An aspartate on the face of a helix marked the center of this site, with another acidic side chain a turn away and a stretch of hydrophobic surface on its other side. The target was a hemerythrin-like domain-containing protein from Magnetococcaceae, and the binder was a nanobody. Every structure and every effect on binding described here came from computation, not from experiment.

Target sequence: MSQFALSRTGIESIDSQHETLFDLINTLSDDEGQTESIVLVLNEYVERHFAHEESFMLADSYDGFTEHVEMHHQFTAQMPKLAKKLLEEPSEVNRREILDALKKYLIDWLVNHINKTDAELFANPTQFKNSAETLS

Starting nanobody: EVQLVESGGGLVQPGGSLRLSCVGSGRISSRTLMGWYRQAPGQEPEFLARILGPDITFYADSVKGRFTISRDLAKSTVYLQMDYLKPEDTAVYYCNADDVRLGINAWGQGTQVTVSS

In silico complex, binder last:
């Protein structure tokens, strides 16, 4: 479980989505009644969040767009693979290990992405004020 | 410290409805994951539904379409609307508050639901 605080970008919609993503990742469970539902909700939310960030990048013609989008693509490609391993593992001991590894990967990725990559994108949040209100 | 008090349980006929409430006190916020579980005698506890924020919800397949979780953030209250109740729904229903950021995992004392003709 990550103990790092998420940096705030100053764009309320983005900051709220970052907090929701952190909270969603922590809902992951190897309980067979919950796992598939949580993975679907998380995946859908991640896709919407990345699209929202990308819209800010396009609105400002952000120089780092290609690199940032590639990070998003790598995450959305890797997450379903790890989730599939969790959903298909029959051993309770192994499922717990896979769950712990998945949560650590997702939290470490998210914290690093927010605190470094998104911080660079939103270094001057007042220049996004109109877009943030519209896209909220 | 977090405290949870469930209410709304009781005796109901098959096909009937009940609405459970769970009032929370203490350090509970919109980022606190609230949920409902149940346990029948001799059975393991069963996840039913959870809600994050005002409207992100998760349901067990066994109750999807019959049970609805919701919350009123201003009242620190979470609800479970249970429709089309069956004898198999007879159990003690527990509210849970889980907030990893604050180190909270609290349970209520439970409320009995009995579905019997």

Residues were numbered sequentially along each chain, without an antibody numbering scheme. In the starting model, the binder's Arg31 in CDR1 formed salt bridges with the target's Glu19 and that central aspartate, Asp23. From CDR2, Leu52, Ile56 and Phe58 lay against the target's helices, with Ile56 reaching its Tyr45. The binder's Arg50 and framework Phe47 met the target's Gln34. Each variant was built on the best design so far, called the template, and was compared with it. All substitutions were in the nanobody.

The first variant combined R50L in CDR2 with R101H in CDR3. Arg50 had packed against the target's Gln34 and hydrogen-bonded to it, while Arg101 had only grazed the target's Asp23. The pair was predicted to weaken binding. No reliable bound arrangement emerged, so there were no new contacts to examine. A leucine side chain cannot donate a hydrogen bond, and histidine is shorter than arginine and mostly uncharged, so either change could have been responsible.

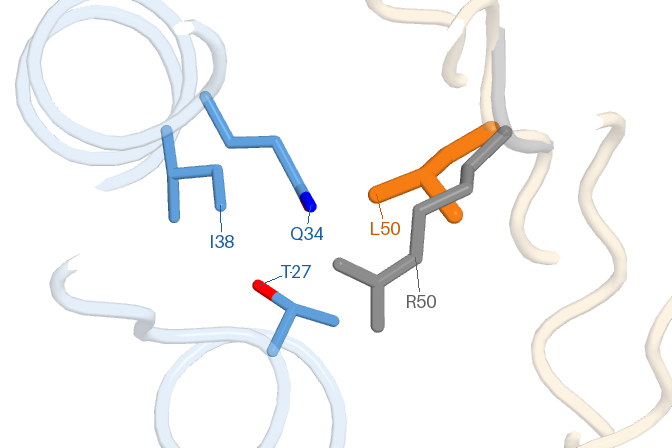
R50L overlaid on the template's pose near the target's Thr27, Gln34 and Ile38, with the old side chain in gray, the new one in orange and target residues in blue. These views use one predicted model apiece and draw its polar contacts as dashes; the text counts only contacts that most of the models share.

Next, F58L was paired with R101M. Phe58 in CDR2 had rested on the target's Leu24, Ile38 and Val41, and Arg101 had its slight contact with Asp23. Predicted affinity was lower, and the model could not place the nanobody with confidence. Leucine may have covered too little of the hydrophobic patch, or methionine may have been a poor replacement for a positive charge beside an acid. This variant could not separate the two.

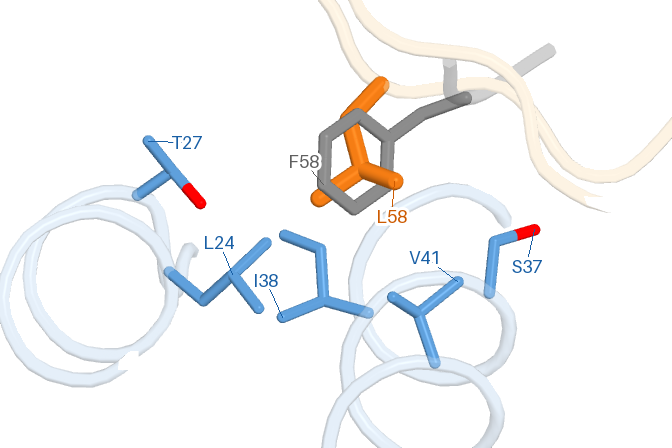
F58L with the target's Leu24, Thr27, Ser37, Ile38 and Val41.

V100I added a single carbon to a CDR3 residue that had made no consistent contact with the target. The calculation disfavored it and gave no dependable pose. The contacts offered no explanation.

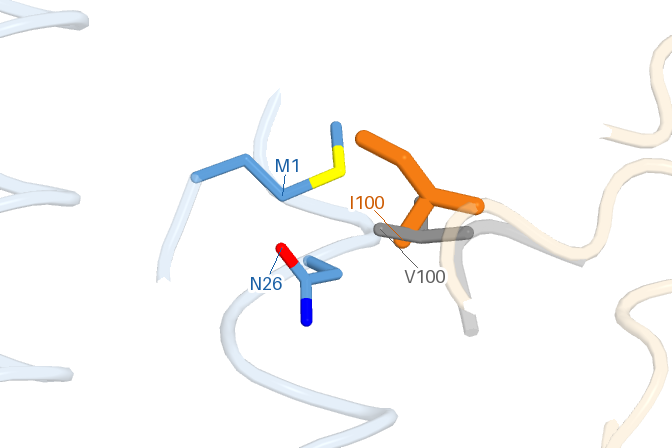
V100I overlaid on the template's pose, with the target's Met1 and Asn26.

Two CDR2 substitutions, L52F and Y59E, were then made together. Leu52 had packed on the target's Asp23 and Leu24, and Tyr59 had brushed its Gly33 and Ser37. This combination was predicted to destabilize the complex, and its binding geometry was uncertain. A rigid ring might have crowded the space that leucine filled, while the glutamate brought negative charge toward an already acidic target. Neither could be blamed individually.

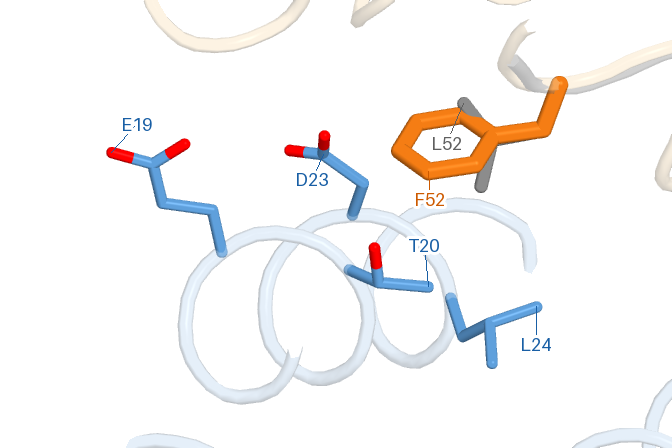
L52F overlaid on the template's pose, beside the target's Glu19, Thr20, Asp23 and Leu24.

R101H was also tested alone, replacing the CDR3 arginine that lightly touched the target's Asp23. It was predicted to diminish binding, again without a well-defined complex. Charges attract over a distance, so the arginine may have contributed more than its faint contact suggested. Since this substitution was enough to lower the prediction, the first variant said little about R50L itself.

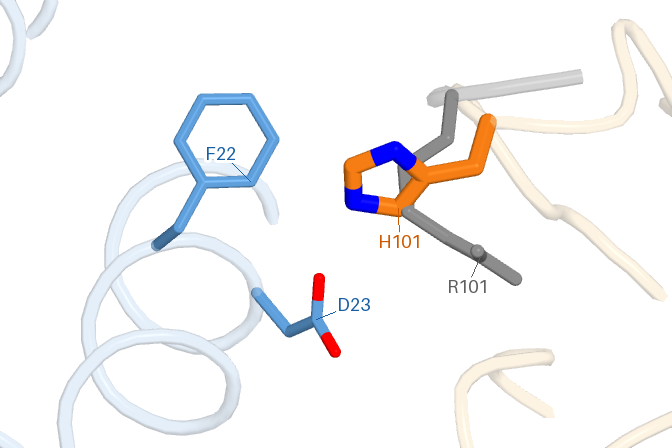
R101H overlaid on the template's pose, near the target's Phe22 and Asp23.

In CDR1, R31Q replaced the arginine that packed against the target's Glu19 and Asp23 and formed salt bridges with both. The variant had lower predicted affinity and no trustworthy pose. Glutamine can hydrogen-bond to a carboxylate but carries no charge, which suggested that polarity alone was not enough opposite these acids.

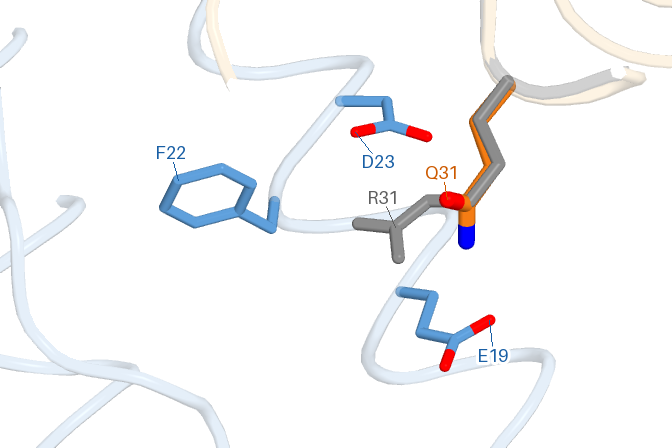
R31Q overlaid on the template's pose, facing the target's Glu19, Phe22 and Asp23.

Another variant joined R31F to V100I, changing both the salt-bridging arginine and the CDR3 valine that lacked a regular partner. Together they were predicted to weaken binding, and no clear docking arrangement was found. Phenylalanine would seem a poor neighbor for carboxylates, but V100I had already been disfavored alone, so the ring's own effect remained unknown.

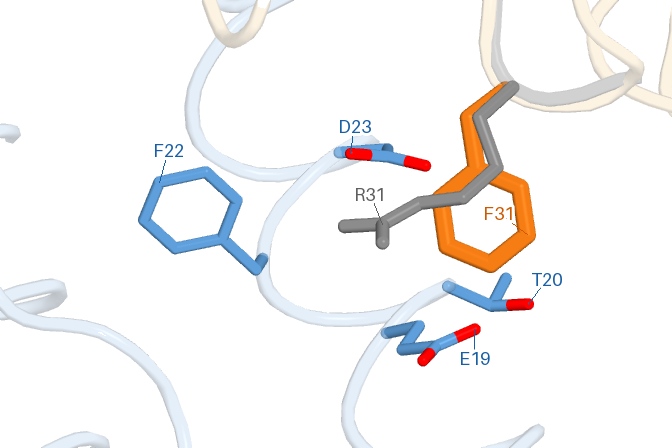
R31F overlaid on the template's pose, with the target's Glu19, Thr20, Phe22 and Asp23.

L33V and Y59F each trimmed a side chain. Leu33 in CDR1 had packed on the target's Thr27, and Tyr59 in CDR2 had made glancing contact with its Gly33 and Ser37. This variant was predicted to strengthen binding greatly, and it became the template. Val33 now only skimmed Thr27, while Phe59 made a backbone hydrogen bond to Ser37. The binder's unchanged Arg50 also gained a hydrogen bond to the backbone of Thr27. The smaller side chains may have let the surfaces settle into better hydrogen-bonding geometry, though the credit could not be divided between them.

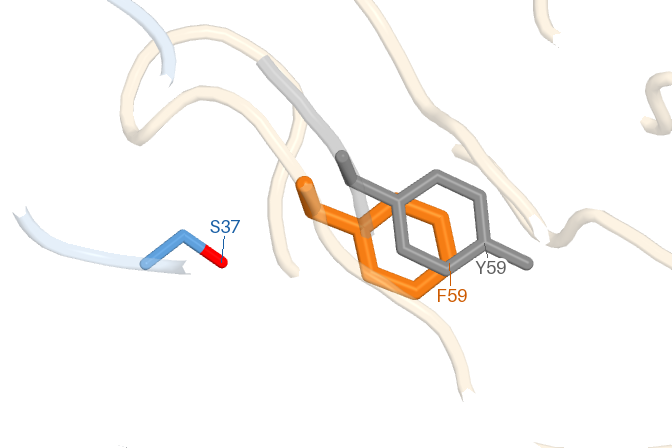
Y59F beside the target's Ser37.

On this template, which carried L33V and Y59F, V33I enlarged the valine that just reached the target's Thr27. Predicted affinity fell sharply, and the pose was no longer reliable. Isoleucine keeps valine's branch next to the backbone and extends one arm, so the added carbon may have had little room. Size was unlikely to be the whole explanation, because the equally large leucine had been accommodated in the starting design. Shape probably mattered too.

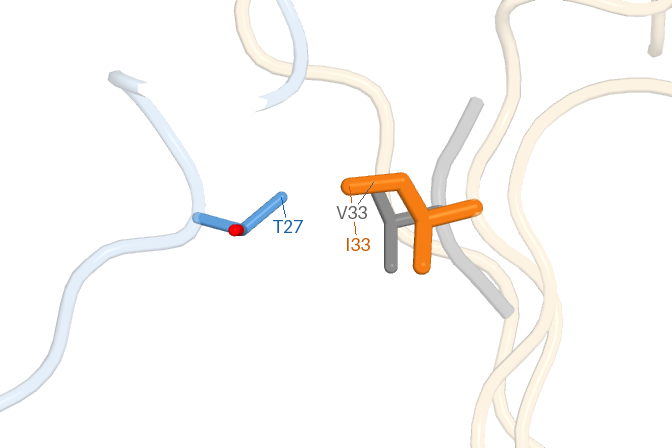
V33I next to the target's Thr27.

R31G removed the CDR1 side chain that still paired with the target's Glu19 and Asp23. The substitution was strongly disfavored by the calculation, which produced no convincing complex. Glycine gives up both charge and packing, and it can loosen a loop. Taken with the glutamine and phenylalanine variants, the result pointed to a need for positive charge at this position.

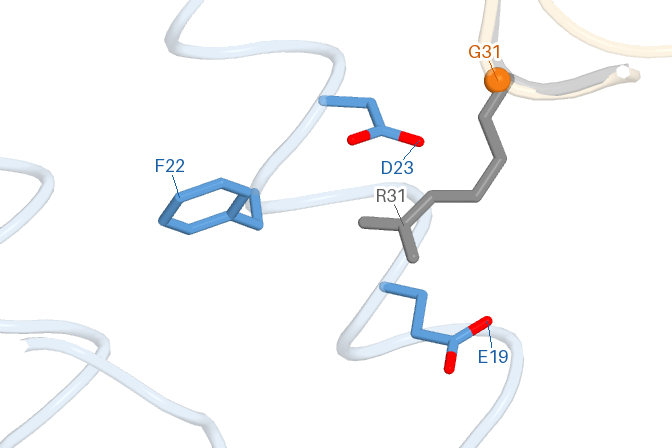
R31G overlaid on the template's pose, opposite the target's Glu19, Phe22 and Asp23.

With R50I, a branched hydrophobic residue replaced the CDR2 arginine that hydrogen-bonded to the target's Gln34 and to the backbone of its Thr27. This was predicted to destabilize the complex severely, and the nanobody's placement became uncertain. Isoleucine could supply neither bond, and it may have left those polar target groups covered without a partner.

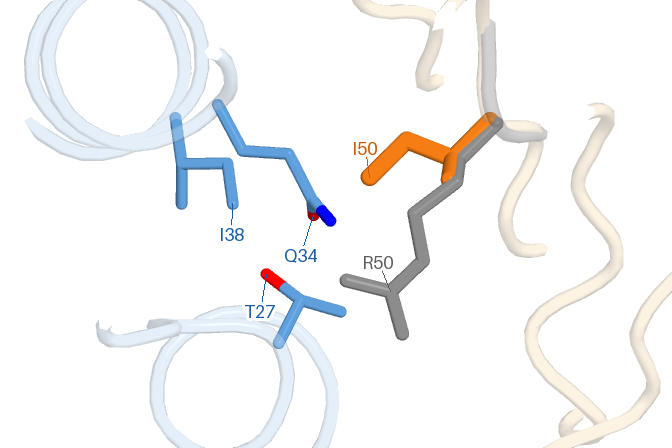
R50I overlaid on the template's pose, near the target's Thr27, Gln34 and Ile38.

R101K exchanged one basic residue for another at the CDR3 position that grazed the target's Asp23. The calculation gave much lower predicted affinity and no dependable pose. Lysine kept the positive charge, so the loss of charge could not account for every result here. Arginine's longer reach and flat guanidinium group, which donates hydrogen bonds in several directions, may have been what histidine, methionine and lysine all lacked. The template's slight contact was too little to confirm this.

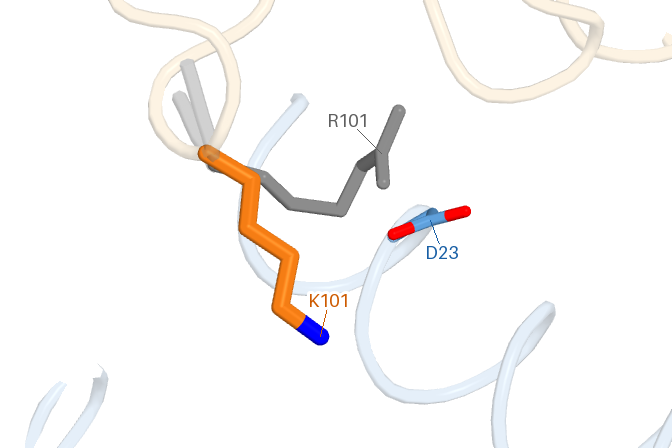
R101K overlaid on the template's pose, with the target's Asp23.

L52E changed the CDR2 leucine that lay against the target's Asp23 and Leu24. It was predicted to diminish binding markedly, and no well-supported pose remained. A glutamate here would probably have been repelled by Asp23 and would have been costly to bury against Leu24. Along with the earlier variant containing phenylalanine, this was consistent with a preference for a medium-sized aliphatic side chain.

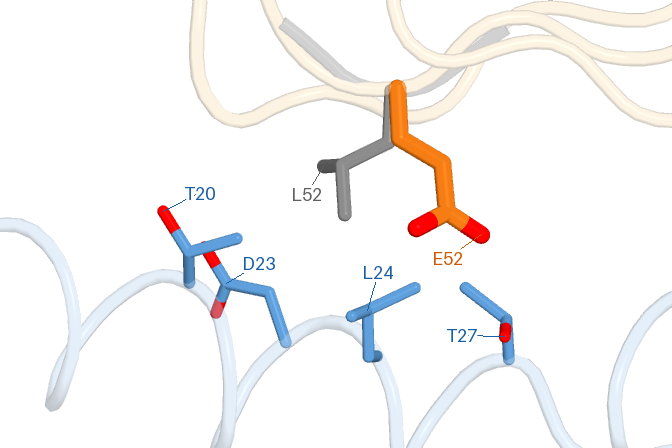
L52E overlaid on the template's pose, among the target's Thr20, Asp23, Leu24 and Thr27.

F58W enlarged the CDR2 ring that, in the template, packed on the target's Leu24, Ser37, Ile38 and Val41. The substitution was predicted to boost binding substantially and was carried forward into a new template. Trp58 kept the packing on Ser37 and Ile38, exchanged Leu24 and Val41 for Thr27 and Gln34, and hydrogen-bonded to Gln34. Elsewhere, the binder's framework Tyr37 lost a hydrogen bond to Gln34, and its Phe47 stopped packing on the target's Gly33. Tryptophan offers a broad ring with a hydrogen-bond donor built in, which likely suited this boundary between hydrophobic and polar surface well enough to outweigh the losses.

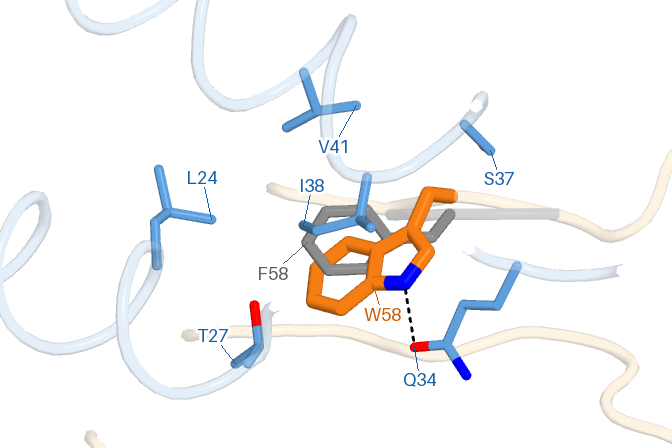
F58W with the target's Leu24, Thr27, Gln34, Ser37, Ile38 and Val41.

R50Q placed a neutral polar residue where the CDR2 arginine hydrogen-bonded to the target's Gln34 and Thr27 backbone. Binding was predicted to weaken greatly, and the complex could not be modelled with confidence. Glutamine can donate hydrogen bonds, but it was perhaps too short to span these partners. Leucine, isoleucine and glutamine all lacked arginine's reach as well as its charge.

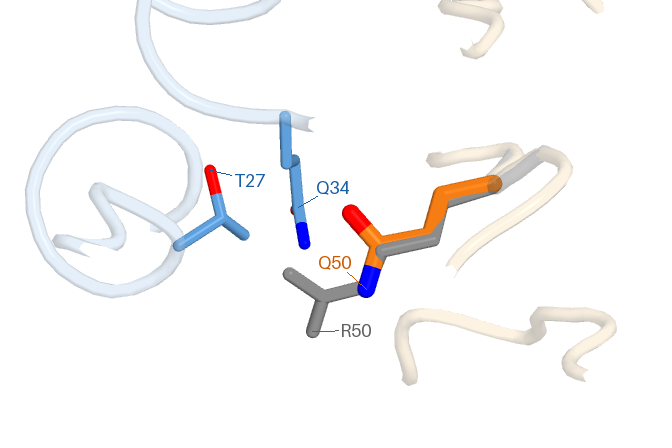
R50Q overlaid on the template's pose, near the target's Thr27 and Gln34.

The best design overall carried L33V, F58W and Y59F. Its predicted binding was far stronger than that of the starting nanobody, and its interface was modelled with confidence.

Final nanobody: EVQLVESGGGLVQPGGSLRLSCVGSGRISSRTVMGWYRQAPGQEPEFLARILGPDITWFADSVKGRFTISRDLAKSTVYLQMDYLKPEDTAVYYCNADDVRLGINAWGQGTQVTVSS

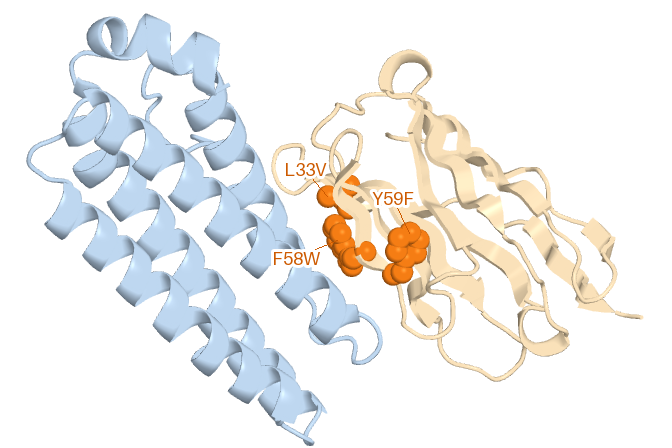
The whole final complex, with the target in pale blue, the binder in pale orange and the side chains that differ from the start as orange spheres.

In the final model, the binder's Arg31 packed on the target's Glu19 and Asp23, with a salt bridge to Asp23 and a hydrogen bond to Thr20. Arg101 had become closely engaged, forming salt bridges with both acids, hydrogen-bonding to the Glu19 backbone and packing on Phe22. The binder's Val100 rested on the target's Asn26, and Val33 packed on Thr27. These contacts may help explain the sensitivity of CDR3 to small changes. One possible liability remained, as the binder's Asp61 lay close to the like-charged Glu36 of the target.

For this target, the predictions favored arginines at binder positions 31 and 101 to face Glu19 and Asp23, and an arginine at 50 to link the Thr27 backbone with Gln34. They favored leucine at 52 against Asp23 and Leu24, and tryptophan at 58 to combine packing around Ile38 with a hydrogen bond to Gln34. Valine at 33 and phenylalanine at 59 were favored as a pair, while Phe47 and Ile56 supplied packing that no variant tested. The changes to avoid, according to the calculation, were replacing any of these arginines (even with lysine at 101), putting an acid at 52, and enlarging the valine at 33 or 100 to isoleucine.